The target is bL21m, a protein of the large mitochondrial ribosomal subunit, from the fungal family Piptocephalidaceae. The sequence used may be just one domain of it.

Target sequence: MSSSSSSLPADIQEAAQLLREQKNHYAVIEIMGRSFLVTKNDIVVVDHLRHAQVGDILEFDRIREIGSMDYTLYGKPVVDPRMVRVRATVIEEPKSSEIIKIKFKKRKNYHRRLRYRHHYTLLRISEVEMLPAN

The site includes a helix bearing target residues D11, I12, A15 and A16, a strand from Y71 to K76, and nearby loops holding P9, D70 and P77 to D80. The binder is a 76-residue minibinder whose fourth strand pairs with that target strand.

Starting design: EEKLSEEEAREIFEEELEILEERYGKEFGELEFEYNEEENYATAVTTSKDGKLRLYFLLYDKDGNPYVQIIRKRLQ

Co-folded model of the target and the binder:
């Protein structure tokens, strides 16, 4: 019932369970092609997430690694989404200081000003955990 | 389906082990490989020669895509 129900060798199931039982997990998550090493309560700054609002809870689907003091689970392409959960709350959507670019035409006194601000989303990591074996 | 062959699984685990040996700066013993054709997965286990790390490898197919999961256990 135990080992055979999951179709996985007992050694691997045991190691995964021991990882789950340890405290203070960390994860390496991938957001828009960038990797972040996170623990619970960390703040992560990313390029603005267009479909998210302050207060939203996000669950990440690309977890490269989750670990603890004595165990680490690494996945390729990612850790099995059924084994891991990393969630964050959107806490802020700040914009950078205004950036002004001035373009010149070499044969005329032509000045074109480009104004833009980088827009970010701040995420506070709320959960980093291993899920029980199915 | 034949997405996971025994030969392919061995090759994948050996490649992943080579990467991890470089990352950790350690040599590991020969992989203790197991292949389960009926359940369509493969596993392997190895321990670093200094006795400080153990690696558990799992390879399975999910929706036509190979997934490799590797657990590193710190022994000391």
């Amino acid at each position: 019932m135990s080992s055979s129900s999951s179709s996985l060798p007992a050694d691997i199931q045991e190691a995964a369970q021991l990882l789950r039982e340890q405290k203070n997990h960390y994860a390496v998550i991938e957001i828009m092609g960038r990797s972040f090493l996170v623990t619970k309560n960390d703040i992560v700054v990313v390029d603005h997430l267009r479909h998210a609002q302050v207060g939203d809870i996000l669950e990440f689907d690309r977890i490269r690694e989750i670990g603890s003091m004595d165990y680490t689970l690494y996945g390729k392409p990612v850790v099995d989404p059924r084994m891991v959960r990393v969630r964050a709350t959107v806490i802020e959507e700040p914009k950078s200081s205004e950036i002004i670019k001035i373009k010149f035409k070499k044969r005329k006194n032509y000045h074109r000003r480009l104004r833009y601000r980088h827009h970010y989303t701040l995420l506070r990591i709320s959960e980093v955990e291993m899920l029980p074996a199915n | 389906e034949e997405k996971l062959s025994e030969e392919e699984a061995r090759e994948i685990f050996e490649e992943e082990l080579e990467i991890l040996e470089e990352r950790y700066g350690k040599e590991f013993g020969e992989l203790e490989f197991e292949y389960n054709e009926e359940e369509n997965y493969a596993t392997a286990v190895t321990t670093s020669k200094d006795g400080k790390l153990r690696l558990y490898f799992l390879l399975y197919d999910k929706d036509g895509n190979p997934y490799v999961q590797i657990i590193r256990k710190r022994l000391q």

All structures and outcomes here are computed, not measured. Each variant is built on the best design so far, the incumbent, and compared with it. Substitutions always refer to the binder.

## Variant 1

What does L20F/I70V do? Binder L20, in the first helix, has no steady target contact, while I70, in strand 4, pairs backbones with target Y74 and packs against it.

The pair is predicted to improve binding and becomes the incumbent. V70 keeps the old contacts, and F20 now reaches target Y74. The added aromatic packing may explain the gain, though neither substitution is tested alone.

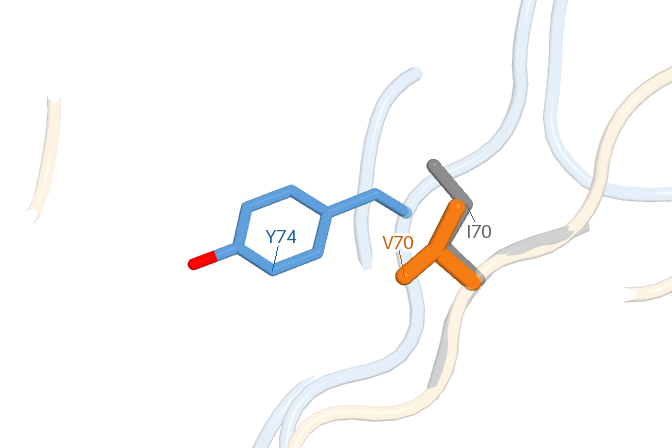
I70V beside target Y74, with the old side chain gray, the new one orange and target residues blue. These views use one predicted model apiece and draw its polar contacts as dashes; the text goes by what most predictions agree on, which may be fewer bonds.

## Variant 2

How does E16D/Y41F/Y60F fare? Binder E16 forms a salt bridge with target K76, Y41 in strand 2 rests on target P9, and Y60 in strand 3 hydrogen-bonds to target D80.

It underperforms in silico. D16 keeps the salt bridge and F41 shifts to target S7 and L8, but F60 only grazes target D80. Losing the hydroxyl that bonded to this carboxylate is a plausible cost.

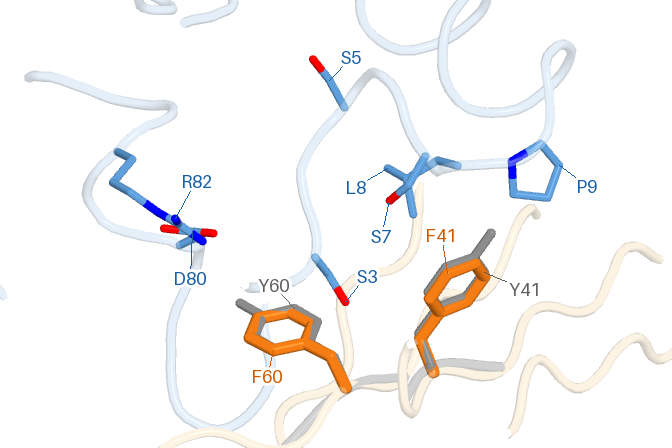
Y41F and Y60F near target S7, L8, P9 and D80.

## Variant 3

What follows from Y60K/R74W? Binder Y60 bonds to target D80, and R74, in strand 4, meets target D70 through backbone pairing, packing and a salt bridge.

Binding is predicted to be much weaker. K60 loses the D80 bond and sits near the like charge of target R82. W74 retains the pairing and packing but cannot form a salt bridge. Both electrostatic changes could contribute.

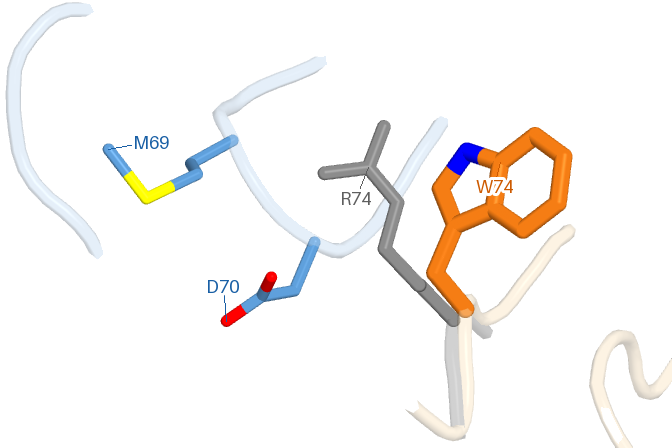
R74W beside target M69 and D70.

## Variant 4

Where does Y24M/T43G/I71W land? Binder Y24, in the first helix, hydrogen-bonds to target Y74. T43, in strand 2, packs on target P9, and I71, in strand 4, on target A15, A16 and L73.

It comes out far behind in the prediction. M24 trades its bond for packing, and G43 loses target P9. W71 touches more of the target, including L19 and M83, yet binder Y60 and Q69 lose bonds to target D80 and V78. The bulky ring may push the neighboring interface out of place.

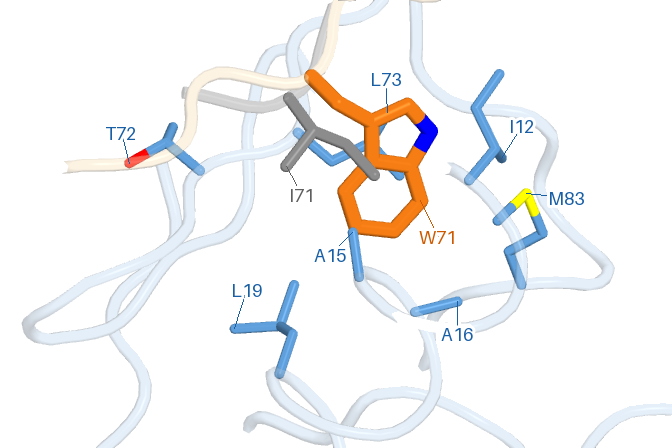
I71W among target I12, A15, A16, L19, L73 and M83.

## Variant 5

What is the effect of E16V/Y56L/V70I? Binder E16 pairs with the charge of target K76, Y56 in strand 3 lies on target D11, I12 and A15, and V70 sits against target Y74.

This variant is predicted to bind more tightly and takes over as incumbent. V16 packs on target K76, L56 covers target D11 and I12, and I70 keeps the contacts of V70. Leucine may fit the helix surface better, but the contacts offer no clear explanation.

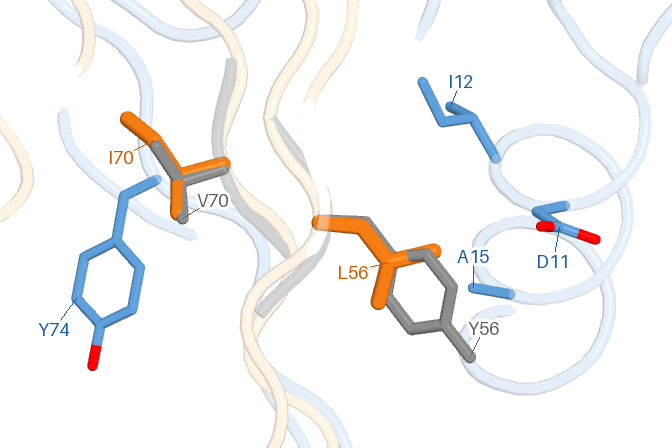
Y56L and V70I with target D11, I12, A15 and Y74.

## Variant 6

How does I71L/R74N compare? Binder I71 nestles against target A15, A16 and L73, while R74 pairs with and packs on target D70.

The change is predicted to impair binding. N74 keeps those contacts and adds a bond to the backbone of target M69. L71 holds target A15 but exchanges A16 and L73 for Y71. Isoleucine, whose branching suits strands, may fill this hydrophobic patch better.

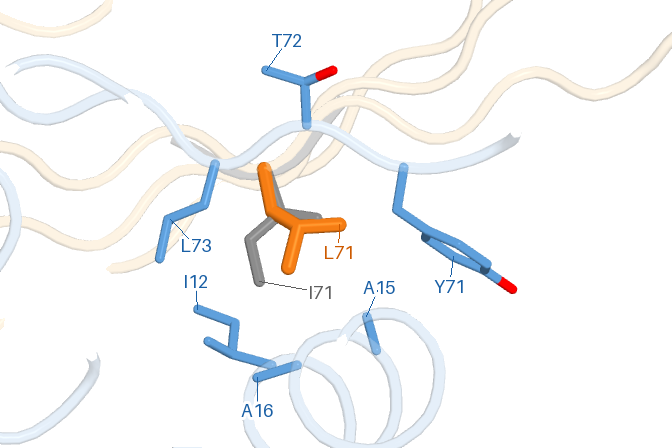
I71L near target A15, A16, Y71 and L73.

## Variant 7

What happens with V16E/Y60K/I71W? Binder V16 leans on target K76, Y60 bonds to target D80, and I71 occupies the patch between the target's helix and strand.

The combination is predicted to be very harmful. E16 regains its salt bridge, but K60 loses target D80. W71 reaches target L19 and M130, while binder Q69 loses its backbone bonds to target V78 and D80. As in variant 4, tryptophan coincides with a disturbed loop contact, suggesting it is too large.

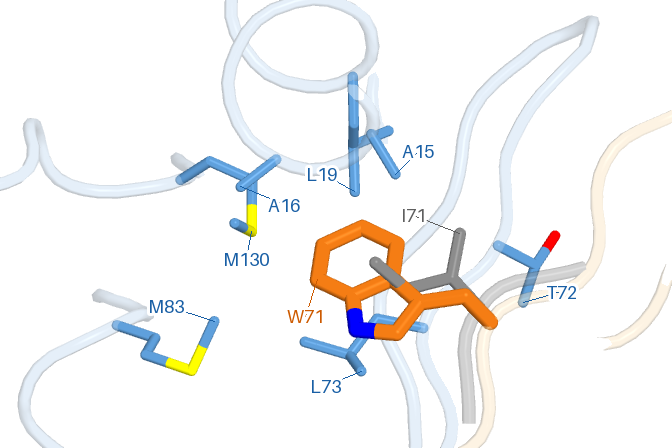
W71 from the I71W substitution among target A15, A16, L19, L73 and M130.

## Variant 8

What does I19Q/R72I bring? Binder I19, in the first helix, brushes target K76. R72, in strand 4, pairs backbones with target T72 and also contacts it through its side chain.

The prediction puts it behind the incumbent. Q19 makes no steady contact. I72 keeps the backbone pairing but loses the side-chain bond and packs on target Y74, which binder F20 and Y24 no longer engage. It may be displacing more useful partners of that tyrosine.

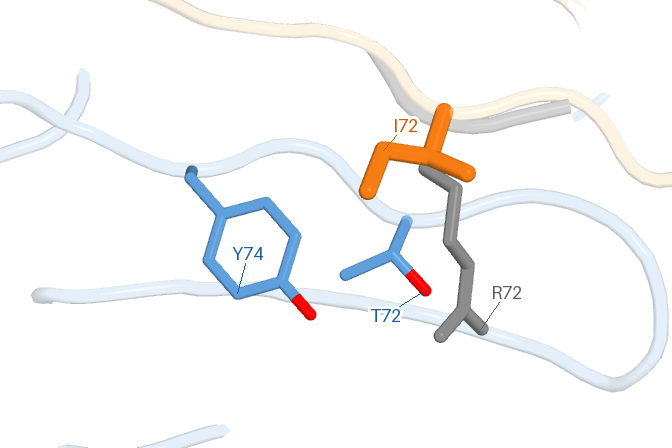
R72I beside target T72 and Y74.

## Variant 9

How does Q69L/K73R turn out? In strand 4, binder Q69 hydrogen-bonds to the backbone of target V78 and D80 and packs on V79 and D80, while K73 rests on target Y71.

It underperforms badly in silico, with no reliable bound arrangement from which to read contacts. K73R is chemically mild, so suspicion falls on leucine, whose side chain cannot hydrogen-bond to the loop.

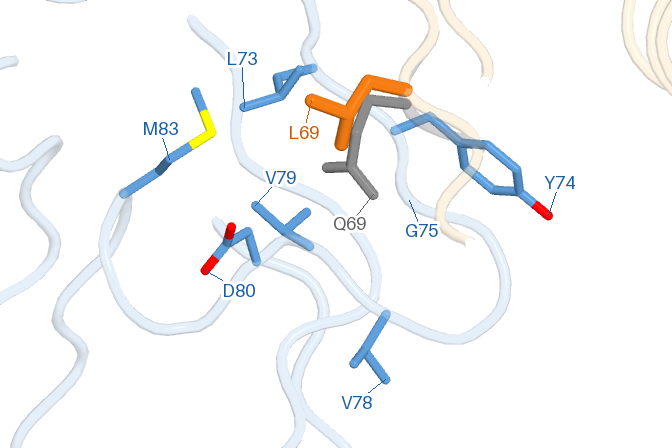
Q69L near target V78, V79 and D80.

## Variant 10

What comes of F20L/N36D/Q69N? Binder F20 packs on target Y74, N36 in strand 1 has no steady target contact, and Q69 grips the target loop.

Predicted binding is far weaker, and the binder's placement is uncertain. Asparagine keeps the amide but is a carbon shorter, perhaps too short to reach the loop backbone. Giving up the ring at position 20 may add to the loss.

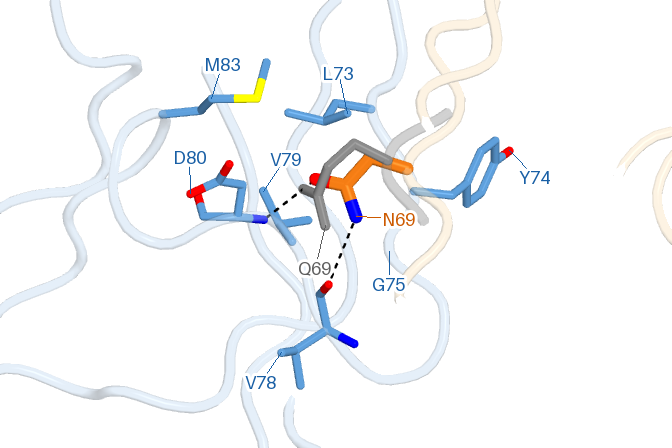
Q69N near target V78, V79 and D80.

## Variant 11

What about F20M/F57K? Binder F20 lies against target Y74, and F57, in strand 3, makes only glancing contact with target I12.

The pair is predicted to impair binding severely, and no trustworthy complex emerges. The starting design docks without a ring at position 20, so F57K is the likelier cause. F57 may support the binder's own core, where a charge would be costly.

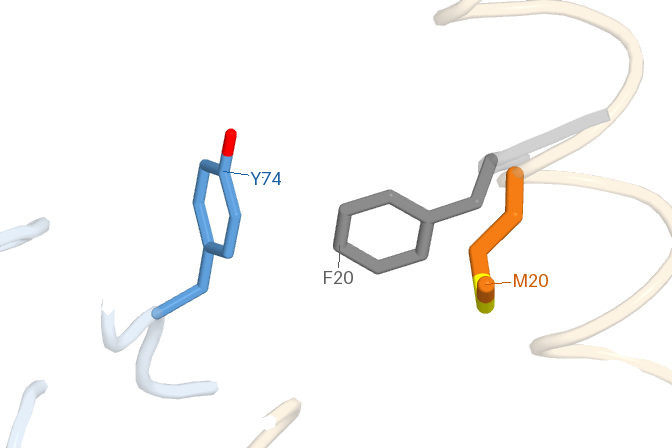
F20M beside target Y74, with the variant laid onto the earlier design's pose.

## Variant 12

How does K62T/Q69Y/R72L perform? Binder K62, in strand 3, skims target P81, Q69 bonds to the loop backbone, and R72 bonds to target T72.

It falls far behind in the prediction, without a settled binding mode. Tyrosine probably cannot reproduce the geometry of glutamine's amide, and leucine offers no side-chain bond to target T72.

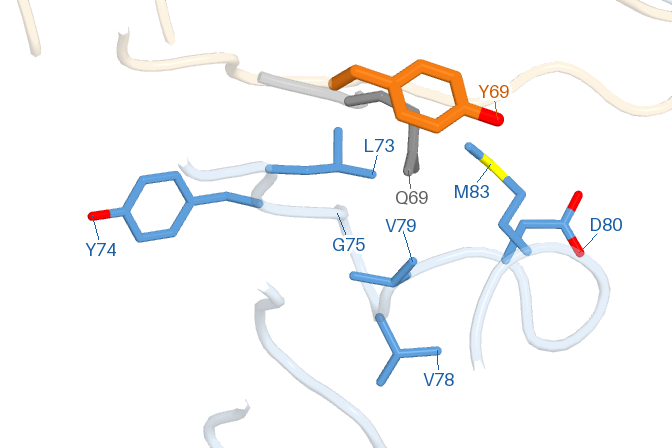
Q69Y near target V78, V79 and D80.

## Variant 13

What results from V68D/Q69I/R74Y? All lie in strand 4, where binder V68 pairs backbones with target K76, Q69 holds the loop, and R74 pairs with target D70.

The set is predicted to be strongly harmful, leaving the docking unresolved. Isoleucine removes the amide, and aspartate, a poor strand former, may weaken the pairing. Their effects cannot be separated from that of R74Y.

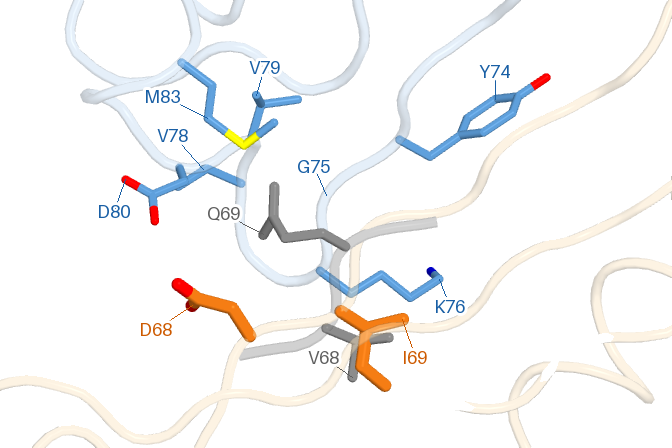
Q69I and V68D near target K76, V78 and D80, with the variant laid onto the earlier design's pose.

## Variant 14

Where does F20L/L56F/Q69N stand? Binder F20 touches target Y74, L56 touches target D11 and I12, and Q69 bonds to target V78 and D80.

It is predicted to bind far more weakly and cannot be placed with confidence. The starting design accommodates both L20 and an aromatic residue at position 56, which points to the shortened amide of N69.

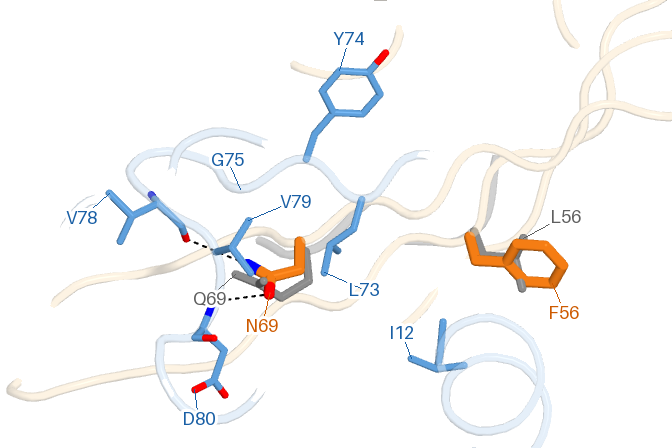
Q69N and L56F with target I12, V78, V79 and D80.

## Variant 15

What does V16E/T43V/K73E do? Binder V16 packs on target K76, T43 on target P9, and K73 on target Y71.

It outperforms in silico and becomes the incumbent. E16 adds a salt bridge to its packing on target K76, V43 gives target P9 a fully nonpolar partner, and E73 hydrogen-bonds to target Y71 while still packing on it. Any of these could help.

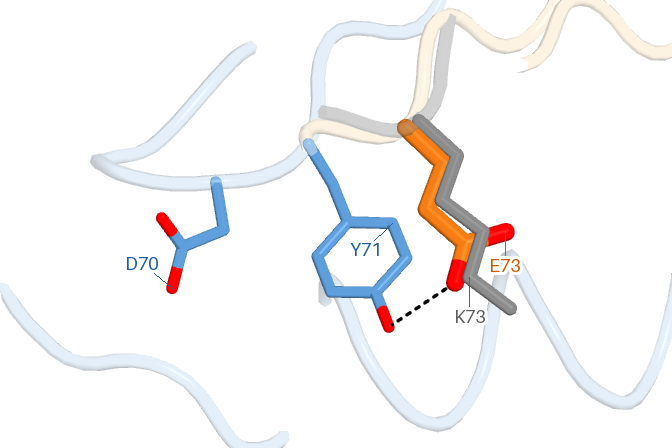
K73E beside target D70 and Y71.

## Variant 16

How does F57V/Y60F/I70R fare? Binder F57 lightly touches target I12, Y60 bonds to target D80, and I70 pairs with and packs on target Y74.

Predicted binding is greatly impaired, with no dependable model of the complex. The variant removes the hydroxyl that serves target D80, puts a charge into the packing around target Y74, and shrinks a possible core residue. Each may be partly responsible.

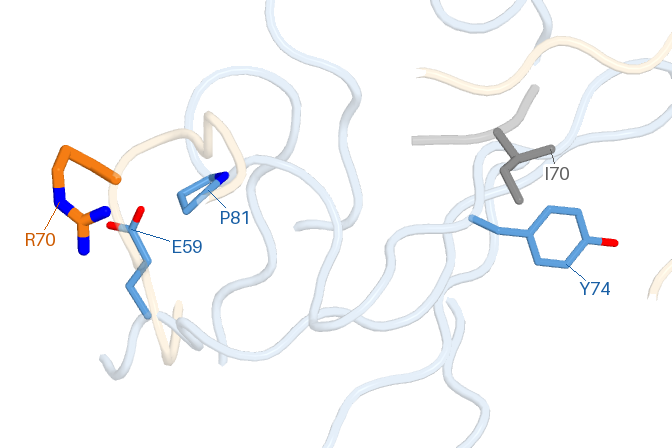
I70R near target E59, Y74 and P81, with the variant laid onto the earlier design's pose.

## What the predictions favor

The best design is variant 15, which is predicted to bind far more tightly than the start and has a confidently modelled interface. Its net changes are L20F/T43V/Y56L/K73E.

Final design: EEKLSEEEAREIFEEELEIFEERYGKEFGELEFEYNEEENYAVAVTTSKDGKLRLLFLLYDKDGNPYVQIIRERLQ

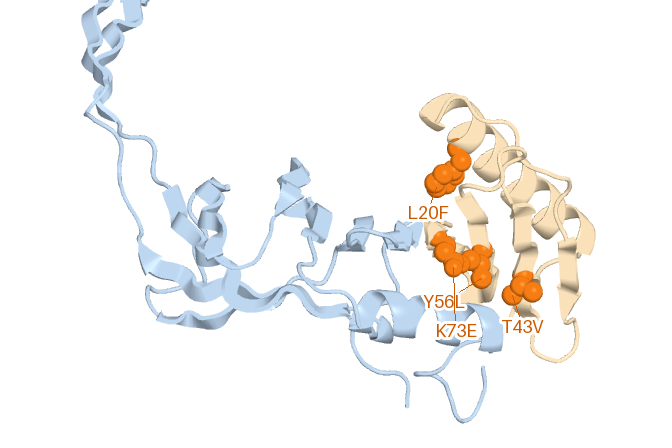
The final complex, with the target pale blue, the binder pale orange and side chains that differ from the start as orange spheres.

The predictions favor a binder strand that pairs through positions 68, 70, 72 and 74 with target K76, Y74, T72 and D70. Along it, they favor glutamine at 69 for the loop backbone, isoleucine at 71 for target A15, A16 and L73, arginine at 72 and 74, and glutamate at 73 for target Y71.

Around that strand, target Y74 suits packing from binder F20 and I70 (valine also serves at 70) and a hydrogen bond from Y24. Target D80 suits the hydroxyl of binder Y60, and target K76 pairs with binder E16, though valine is tolerated there. Binder Y41, V43, L56 and L58 supply hydrophobic cover for target P9 and the adjoining helix.

Since substitutions always come in groups, single-position lessons remain inferences. The clearest things to avoid are replacing binder Q69 or F57, placing tryptophan at 71, and losing the tyrosine at 60.